# Designing a minibinder against a phosphatidylethanolamine-binding protein

The target was a phosphatidylethanolamine-binding protein from Ecdysozoa, the group that includes arthropods and nematodes.

Target sequence: MAAALLALRLAPRFAFAQQQPLLLQRSARAFASMAEEAFKKHEVVPDVVKTAPAKVVKVNYDSGVEVNLGNVLTPTQVKDVPKLAWEADSGALYTVLMTDPDAPSRKDPKFREWHHWLVINVPGSDISKGDTIAQYVGSGPPEKTGLHRYVFLIWKQSGKISDPEHGVLTNRSGDNRGGFKTEAFVAKHKLGNPVAGNFYQAEWDSYVPILYKQLGG

Starting binder, 71 residues: DDDDDDDDARYLEDPEARFMFAMYVDVYAKDLSPEELKELIKYLKASRKYMSENFFERILKKLEKKLKKKQ

Predicted starting complex, target first:
């Protein structure tokens, strides 16, 4: 009964979720960035953000891998919080987001987006001194859902912001992580365009059941 | 009828299904009618033996809170 009820309620609601140059143009900057090319190629624009980030954020995991504009990594490789580097102004505050638009799958993203990490008021590039809204959770793509995109985005804030809606989302629960709307969060806090970004893709591996247990499933 | 209800309740024996159910509650329960919310609560209770007490209590609390807001 409930499985049939869930299918009935999900299917009708997502039937509709299923779902545009100058000729010779050279500005002072001249060319689209590598980040812009990759974000458009992999449809992170427009699936997550309206505008691609200006620069690439460097993302390195203790497992020895790094994120590189759509490369394939494993949940095991990315299970622990990474180190990020970008060109941060020493007196500025930044917002750091990691989000998956492909929940539960890219083909049928009913729960777009599941946000994996969110830290606001980051002074310069020292994420440890920011205000954590969602603790880091590594990739947990469900089995047989194919590759998910895991997107990092950095915004420069115009001043200190506050977002107390859910308190701190811990890495011991998946509660309140799904249905996140990156562009709504951007508009709410007037974050503008991202200054840096990157992404990797991942599909299920044997770490995912361990992560589901950590999240209290 | 009881056998059908047990088969439906066994869906949540799968940890992945429980994760999807929790996500559905977070994303879509706000859009459900009071009658639909009552059906989800009934289903969750019928599925209780397939989940931890912590998971059950968390999801039940969310659903009951949303139901009260609509009544």
């Amino acid at each position: 009964m409930a499985a049939a009820l869930l299918a009935l309620r999900l299917a009708p609601r997502f039937a509709f979720a299923q779902q545009q140059p100058l000729l010779l143009q050279r500005s002072a900057r001249a060319f689209a960035s590598m980040a812009e090319e990759a974000f458009k190629k992999h449809e992170v624009v427009p699936d997550v953000v309206k505008t691609a980030p200006a620069k690439v954020v460097k993302v390195n995991y203790d497992s020895g891998v790094e994120v590189n504009l759509g490369n394939v990594l494993t949940p095991t490789q990315v299970k622990d919080v990474p180190k990020l580097a970008w060109e941060a102004d020493s007196g500025a505050l930044y917002t750091v987001l990691m989000t998956d638009p492909d929940a539960p799958s890219r083909k049928d993203p009913k729960f777009r987006e599941w946000h994996h990490w969110l830290v606001i008021n980051v002074p310069g590039s020292d994420i440890s001194k920011g205000d954590t809204i969602a603790q880091y959770v590594g990739s947990g793509p469900p089995e047989k859902t194919g590759l998910h995109r895991y997107v990092f985005l950095i915004w420069k804030q115009s001043g200190k912001i506050s977002d107390p809606e859910h308190g701190v989302l811990t890495n011991r629960s998946g509660d309140n992580r799904g249905g996140f709307k990156t562009e709504a969060f951007v508009a709410k806090h007037k974050l503008g365009n991202p200054v840096a970004g990157n992404f990797y893709q991942a599909e299920w591996d044997s770490y995912v059941p361990i992560l589901y247990k950590q999240l209290g499933g | 009828d009881d056998d059908d209800d047990d088969d439906d309740a066994r869906y949540l024996e799968d940890p992945e299904a429980r994760f999807m159910f929790a996500m559905y509650v977070d994303v879509y329960a706000k859009d459900l009618s009071p009658e639909e919310l009552k059906e989800l609560i009934k289903y969750l209770k019928a599925s209780r033996k397939y989940m931890s007490e912590n998971f059950f209590e968390r999801i039940l609390k969310k659903l009951e809170k949303k139901l009260k807001k609509k009544q």

The binding site consisted mostly of target loops, including those around F111, P142 and D175, together with W114 on a strand and Y212 and L215 on a helix. The binder faced it with its second and fourth helices. All structures and binding effects described here were predicted by computer, not measured in a laboratory. Each variant was built on the current lead, initially the starting binder, and compared with it.

## E16K and F21W

Binder E16 rested against target P142 and Y212 and hydrogen-bonded to the backbone of E143, despite their like charges. Binder F21 had no steady contact. The predicted effect of E16K and F21W was to weaken binding, and both were dropped.

K16 kept the packing and hydrogen bond, while W21 made no lasting contact. Removing the like-charge pairing brought no net benefit, and the contacts did not explain the loss.

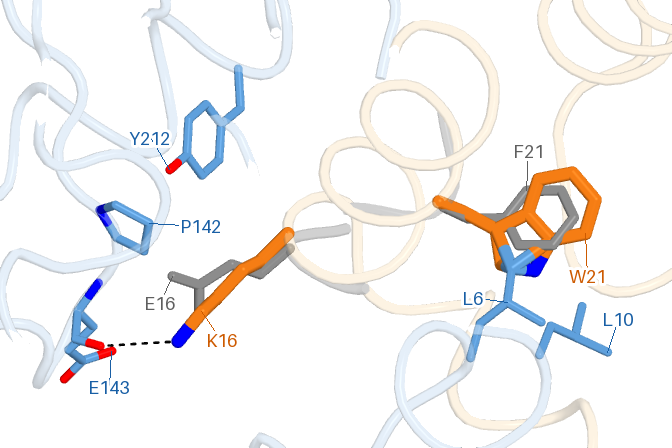
E16K and F21W near target P142, E143 and Y212, with old side chains gray, new ones orange and target residues blue. Each close-up shows one of several predicted models, with close polar atoms joined by dashes; a bond that most other predictions lack is treated as absent in the text.

## R18Y and F19M

Binder R18 hydrogen-bonded to the backbone of target G217, and F19 lay against target W114, Y212 and L215. Under R18Y and F19M, predicted binding was essentially unaffected, so the lead stood.

Y18 bonded instead to the backbone of target Y212 and touched G216. M19 retained target Y212 and L215 but lost W114, suggesting that a nonaromatic hydrophobic side chain could serve here, although contacts also changed elsewhere.

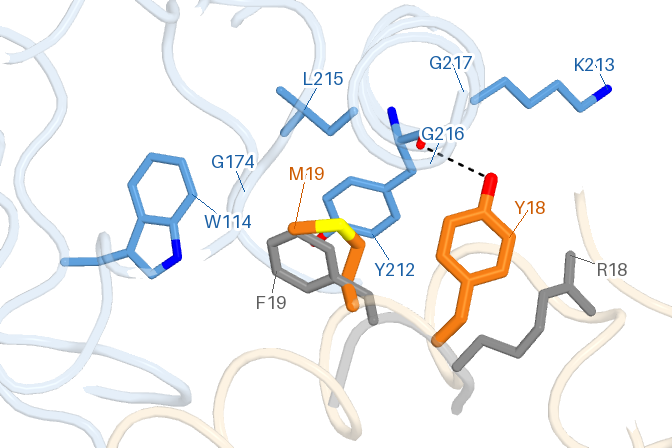
R18Y and F19M with target W114, Y212, L215, G216 and G217.

## V27G and E36D

Binder V27 sat against target F111 and G178, whereas E36, in the third helix, had no stable contact. Following V27G and E36D, predicted affinity decreased sharply, and the pair was rejected.

No reliable bound arrangement emerged. Glycine removes hydrophobic surface and tends to destabilize helices, making V27G the likelier cause, though it was not tested alone.

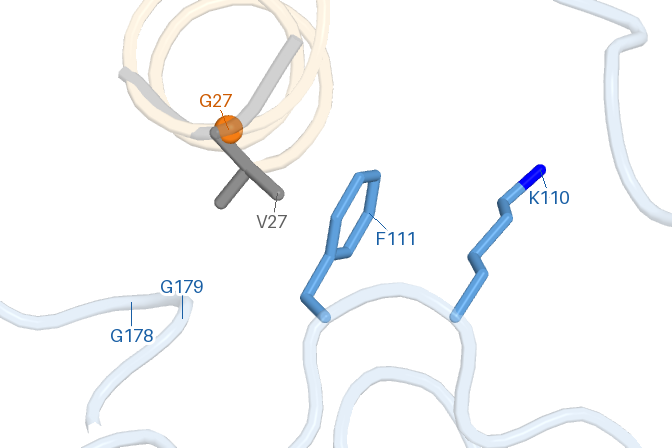
V27G with target K110, F111, G178 and G179.

## E39M and L40M

Binder E39 and L40, also in the third helix, only grazed target L5. For the E39M and L40M variant, the modelled interface bound much as before, and neither change was kept.

Neither methionine engaged the target consistently, probably because both lay outside the main interface.

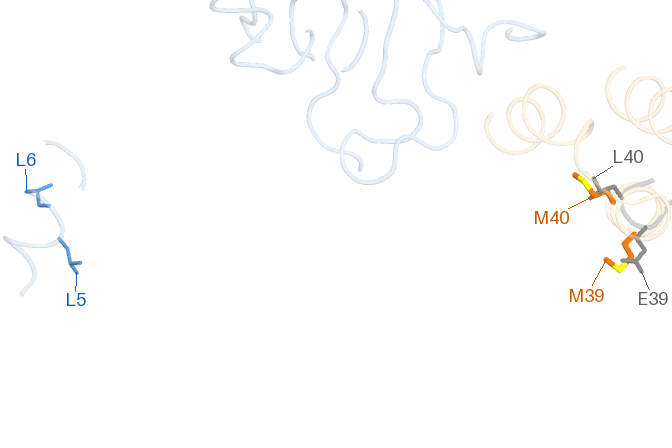
E39M and L40M near target L5 and L6.

## F19E and E39N

Binder F19 covered the hydrophobic patch of target W114, Y212 and L215, while E39 brushed target L5. Introducing F19E and E39N lowered predicted binding, leaving the lead in place.

The binder shifted, with E19 only skimming target G174, L215 and G216, and N39 making no steady contact. Burying a carboxylate against nonpolar groups is costly, which plausibly disfavored glutamate here.

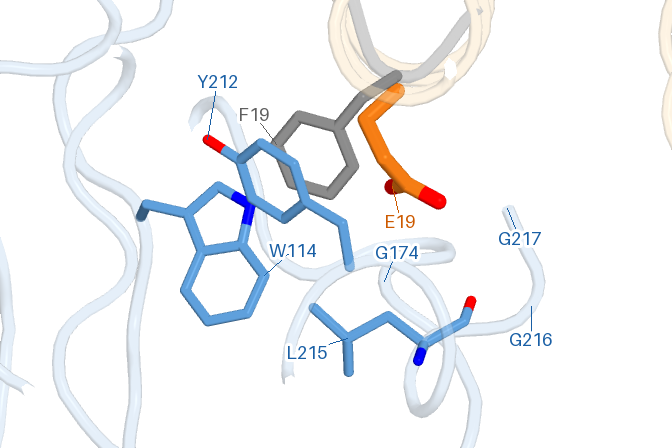
F19E with target W114, G174, Y212, L215 and G216.

## R18F and Y28F

Binder R18 and Y28 hydrogen-bonded to the backbones of target G217 and K110, respectively, and Y28 also leaned on F111. One would expect the R18F and Y28F variant to bind more weakly than the current lead, and it was set aside.

F18 touched target G217, and F28 touched K110 and F111, but both hydrogen bonds disappeared, as did that from binder E16 to target E143. Packing apparently could not replace these polar links.

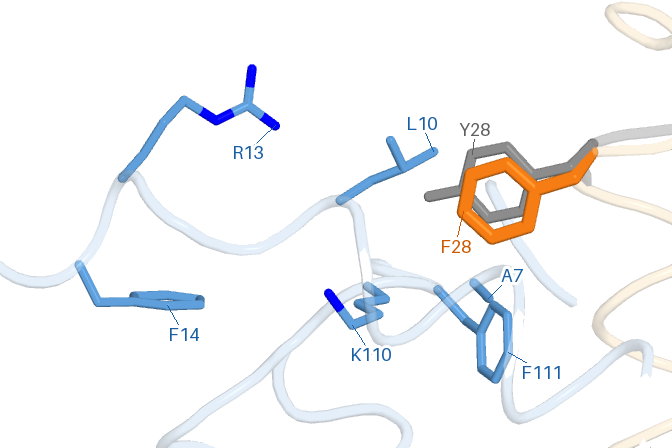
Y28F with target K110 and F111.

## Y28W and F55L

Binder Y28 combined a hydrogen bond to target K110 with packing on F111, while F55 lightly touched target G216 and G217. The computed effect of Y28W and F55L was to leave binding roughly as it was, and neither was adopted.

W28 preserved both interactions, and L55 remained marginal. Tryptophan, like tyrosine but unlike phenylalanine, has a side-chain hydrogen-bond donor, which may explain why it was tolerated.

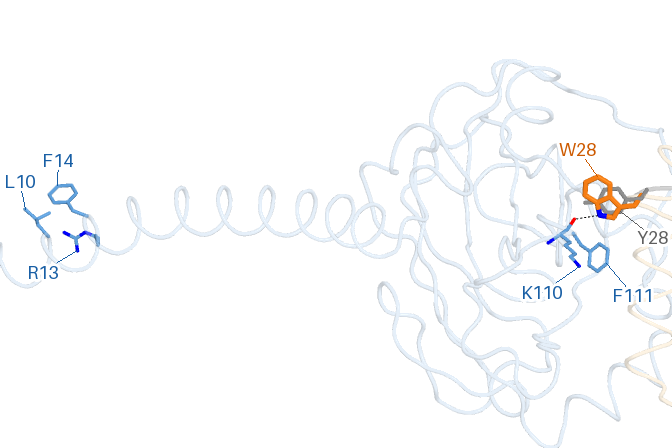
Y28W with target K110 and F111.

## F19N and L40Y

Binder F19 lay on target W114, Y212 and L215, and L40 was at the fringe, near target L5. Under F19N and L40Y, predicted binding was far worse, and both were discarded.

The binder moved, N19 kept only a faint contact with target Y212, and Y40 found no steady partner. Asparagine is uncharged, so position 19 seemed to need hydrophobic bulk and not merely neutrality.

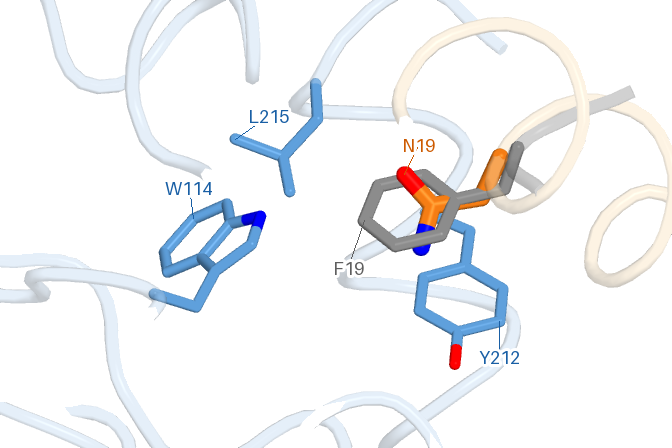
F19N with target W114, Y212 and L215.

## R58H and K62N

Binder R58 and K62, in the fourth helix, both formed salt bridges with target D175. Following R58H and K62N, predicted affinity fell steeply, so the lead was retained.

The binder changed position. H58 touched and hydrogen-bonded to target D175, but N62 lost contact. Leaving this aspartate without a positively charged partner was a likely cause.

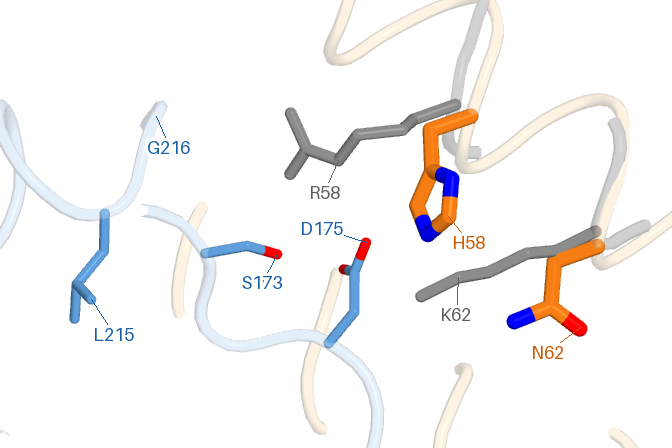
R58H and K62N with target S173, D175, L215 and G216.

## E16R and D26E

Both binder residues lay near like charges: E16 beside target E143, where it packed on P142 and Y212, and D26 beside target D175, where it bonded to the N176 backbone. For the E16R and D26E variant, the modelled interface bound far worse, and the changes were abandoned.

R16 gained a salt bridge with target E143 but lost the original packing and backbone bond. E26 reached the backbones of target N176 and R177. These new links may have come at the expense of fit, though either change could have been responsible.

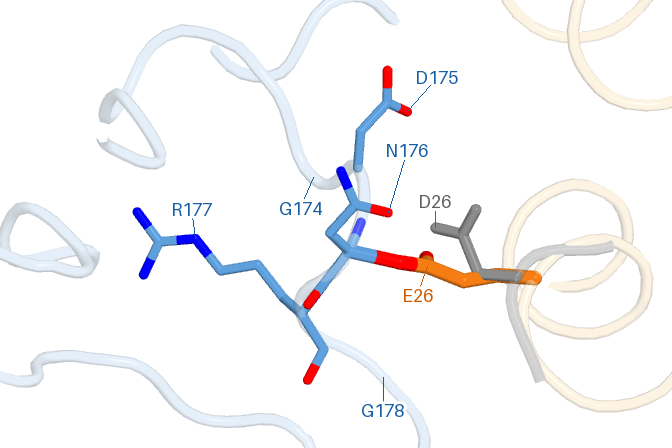
D26E with target D175, N176 and R177.

## E16D and Y24F

Binder E16 bridged target P142, E143 and Y212, and Y24 rested on target F111. Introducing E16D and Y24F reduced predicted binding, and neither was carried forward.

Both new residues kept the same partners, but the binder shifted. The shorter aspartate may have required that movement, although the contacts offered no clear explanation.

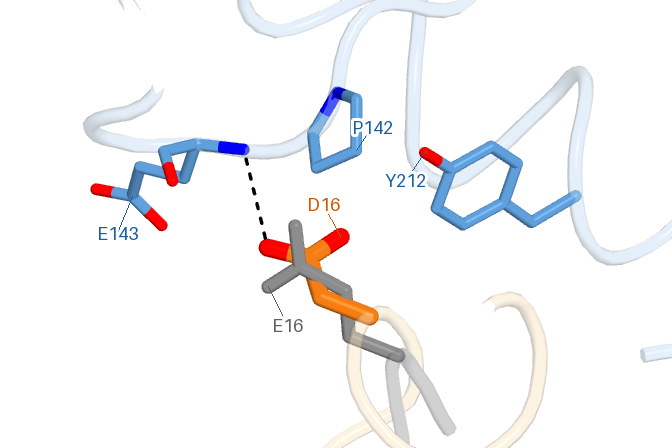
E16D with target P142, E143 and Y212.

## P15V and M20L

Binder P15 had no steady contact, while M20 nestled against target P104, F111 and P142. One would expect the P15V and M20L variant to bind more tightly, and it became the current lead.

V15 packed against target P209, Y212, K213 and G217, whereas L20 touched the methionine's former partners only lightly. Binder E16 also gained packing on target E143. The new hydrophobic contact at position 15 was a plausible source of the gain, but the two changes were not separated.

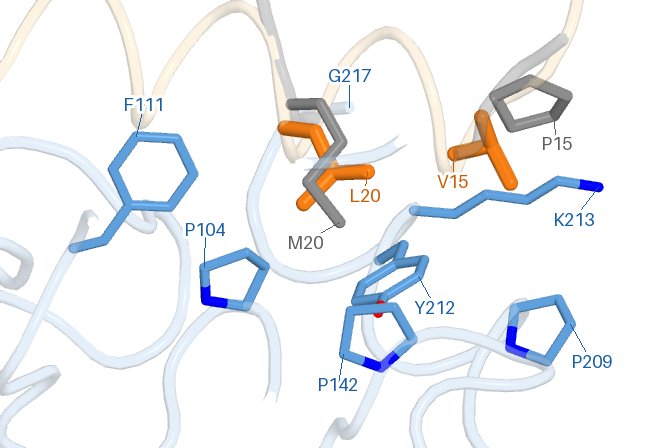
P15V and M20L with target P104, F111, P142, P209, Y212 and K213.

## F19I and Y24F

In the new lead, binder F19 still met target W114, Y212 and L215, and Y24 met F111. The predicted effect of F19I and Y24F was to leave binding about the same, so the lead stayed.

I19 packed on target Y212 and G217, and F24 kept F111, while binder V15 lost target P209. Position 19 again seemed to accept another hydrophobic residue. The tolerance of Y24F here also pointed toward E16D as the cause of the earlier loss, albeit in a different background.

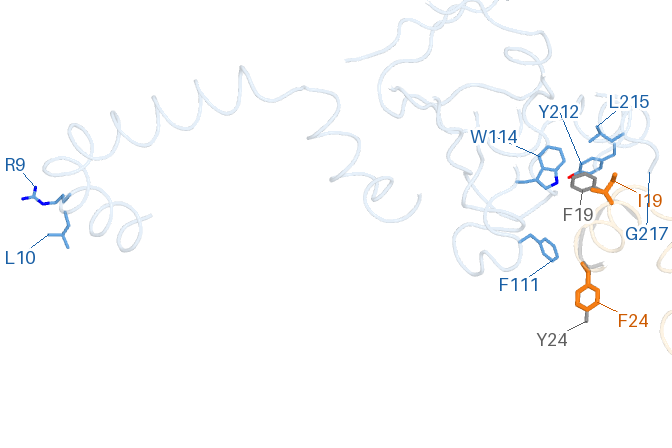
F19I and Y24F with target F111, W114, Y212, L215 and G217.

## L20M and D26S

Binder L20 skimmed target P104, F111 and P142, while D26 lay against target D175 and bonded to the N176 backbone. Under L20M and D26S, predicted binding was much worse, and both were rejected.

M20 packed only on target P142, and S26 barely reached N176, losing the hydrogen bond. Since the starting binder had accommodated methionine, the loosened hold on this loop was the likelier cause.

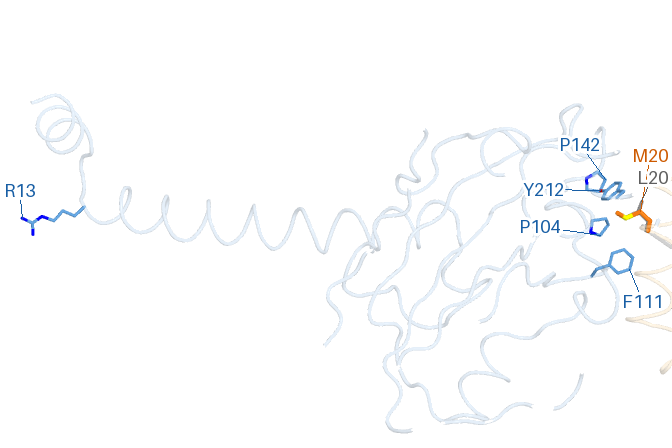
L20M with target P104, F111 and P142.

## E16N and Y24M

Binder E16 packed on target P142, E143 and Y212 and held the E143 backbone, while Y24 lay against target F111. Following E16N and Y24M, predicted affinity dropped markedly, and the lead was unchanged.

N16 retained only target Y212, and binder V15 lost target P209. M24 kept target F111 and added A7 and L10. Asparagine may have been too short to hold the E143 loop in this arrangement, though losing the ring at position 24 could also have mattered.

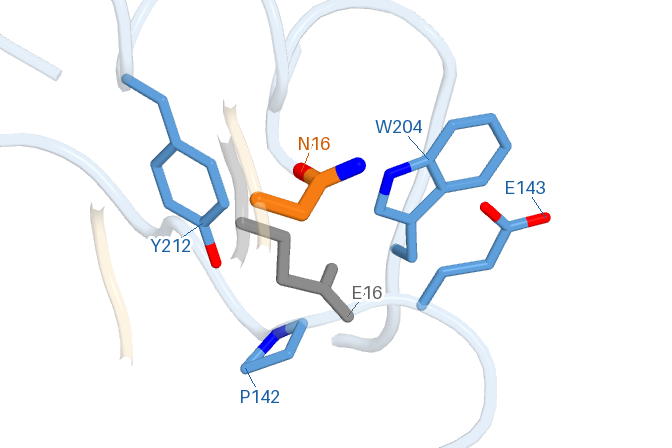
E16N with target P142, E143 and Y212.

## M23Q and R58H

Binder M23 packed against target F111 and W114. Binder R58 formed a salt bridge with target D175 and, in this lead, also touched G216 and bonded to its backbone. For the M23Q and R58H variant, the modelled interface bound better, and both changes were kept.

Q23 preserved the packing and added hydrogen bonds to target W114 and the G174 backbone, probably because glutamine offers methionine's approximate reach with a polar tip. H58 hydrogen-bonded to target D175. Unlike in the earlier R58H variant, binder K62 remained to supply a salt bridge, which may have made histidine acceptable.

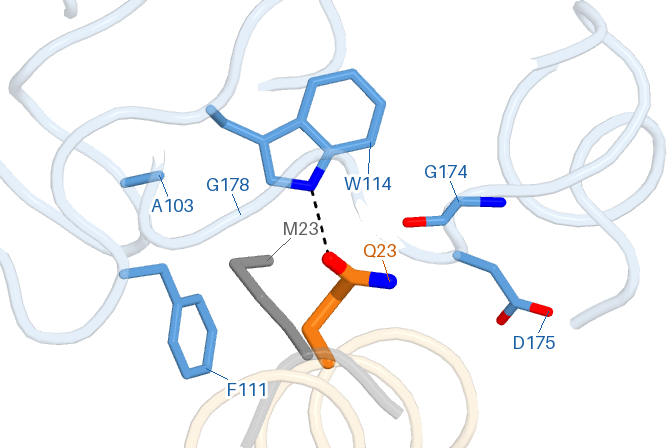
M23Q with target F111, W114 and G174.

## The final design

The best design overall carried P15V, M20L, M23Q and R58H. It was predicted to bind far better than the starting binder, with a confidently modelled interface.

Final sequence: DDDDDDDDARYLEDVEARFLFAQYVDVYAKDLSPEELKELIKYLKASRKYMSENFFEHILKKLEKKLKKKQ

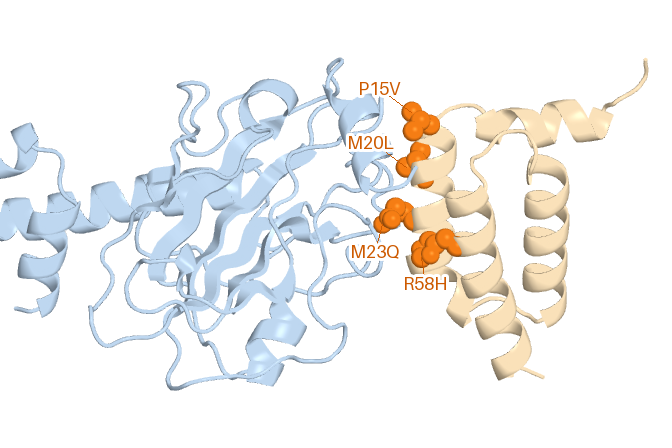
The final complex, with the target pale blue, the binder pale orange and side chains that differ from the start as orange spheres.

## What this target wants from a binder

Because changes came in pairs, individual preferences remained inferences. The predictions favored hydrophobic residues at binder positions 15 and 19 against target Y212 and its neighbors: valine at 15, and phenylalanine, methionine or isoleucine at 19. Around target F111, they favored an aromatic at binder position 24, valine at 27 and an aromatic hydrogen-bond donor at 28. Leucine at 20 accompanied a gain despite making little contact.

Among polar residues, the predictions favored binder Q23 reaching target W114 and G174, and binder K62 and H58 engaging target D175. They also favored keeping binder E16 and D26, which bonded to the target backbone despite nearby like charges.

The changes to avoid, on these predictions, were polar residues at binder position 19, glycine at 27, replacement of E16 or D26, and removal of both positive charges facing target D175. Changes in the binder's third helix brought no predicted benefit.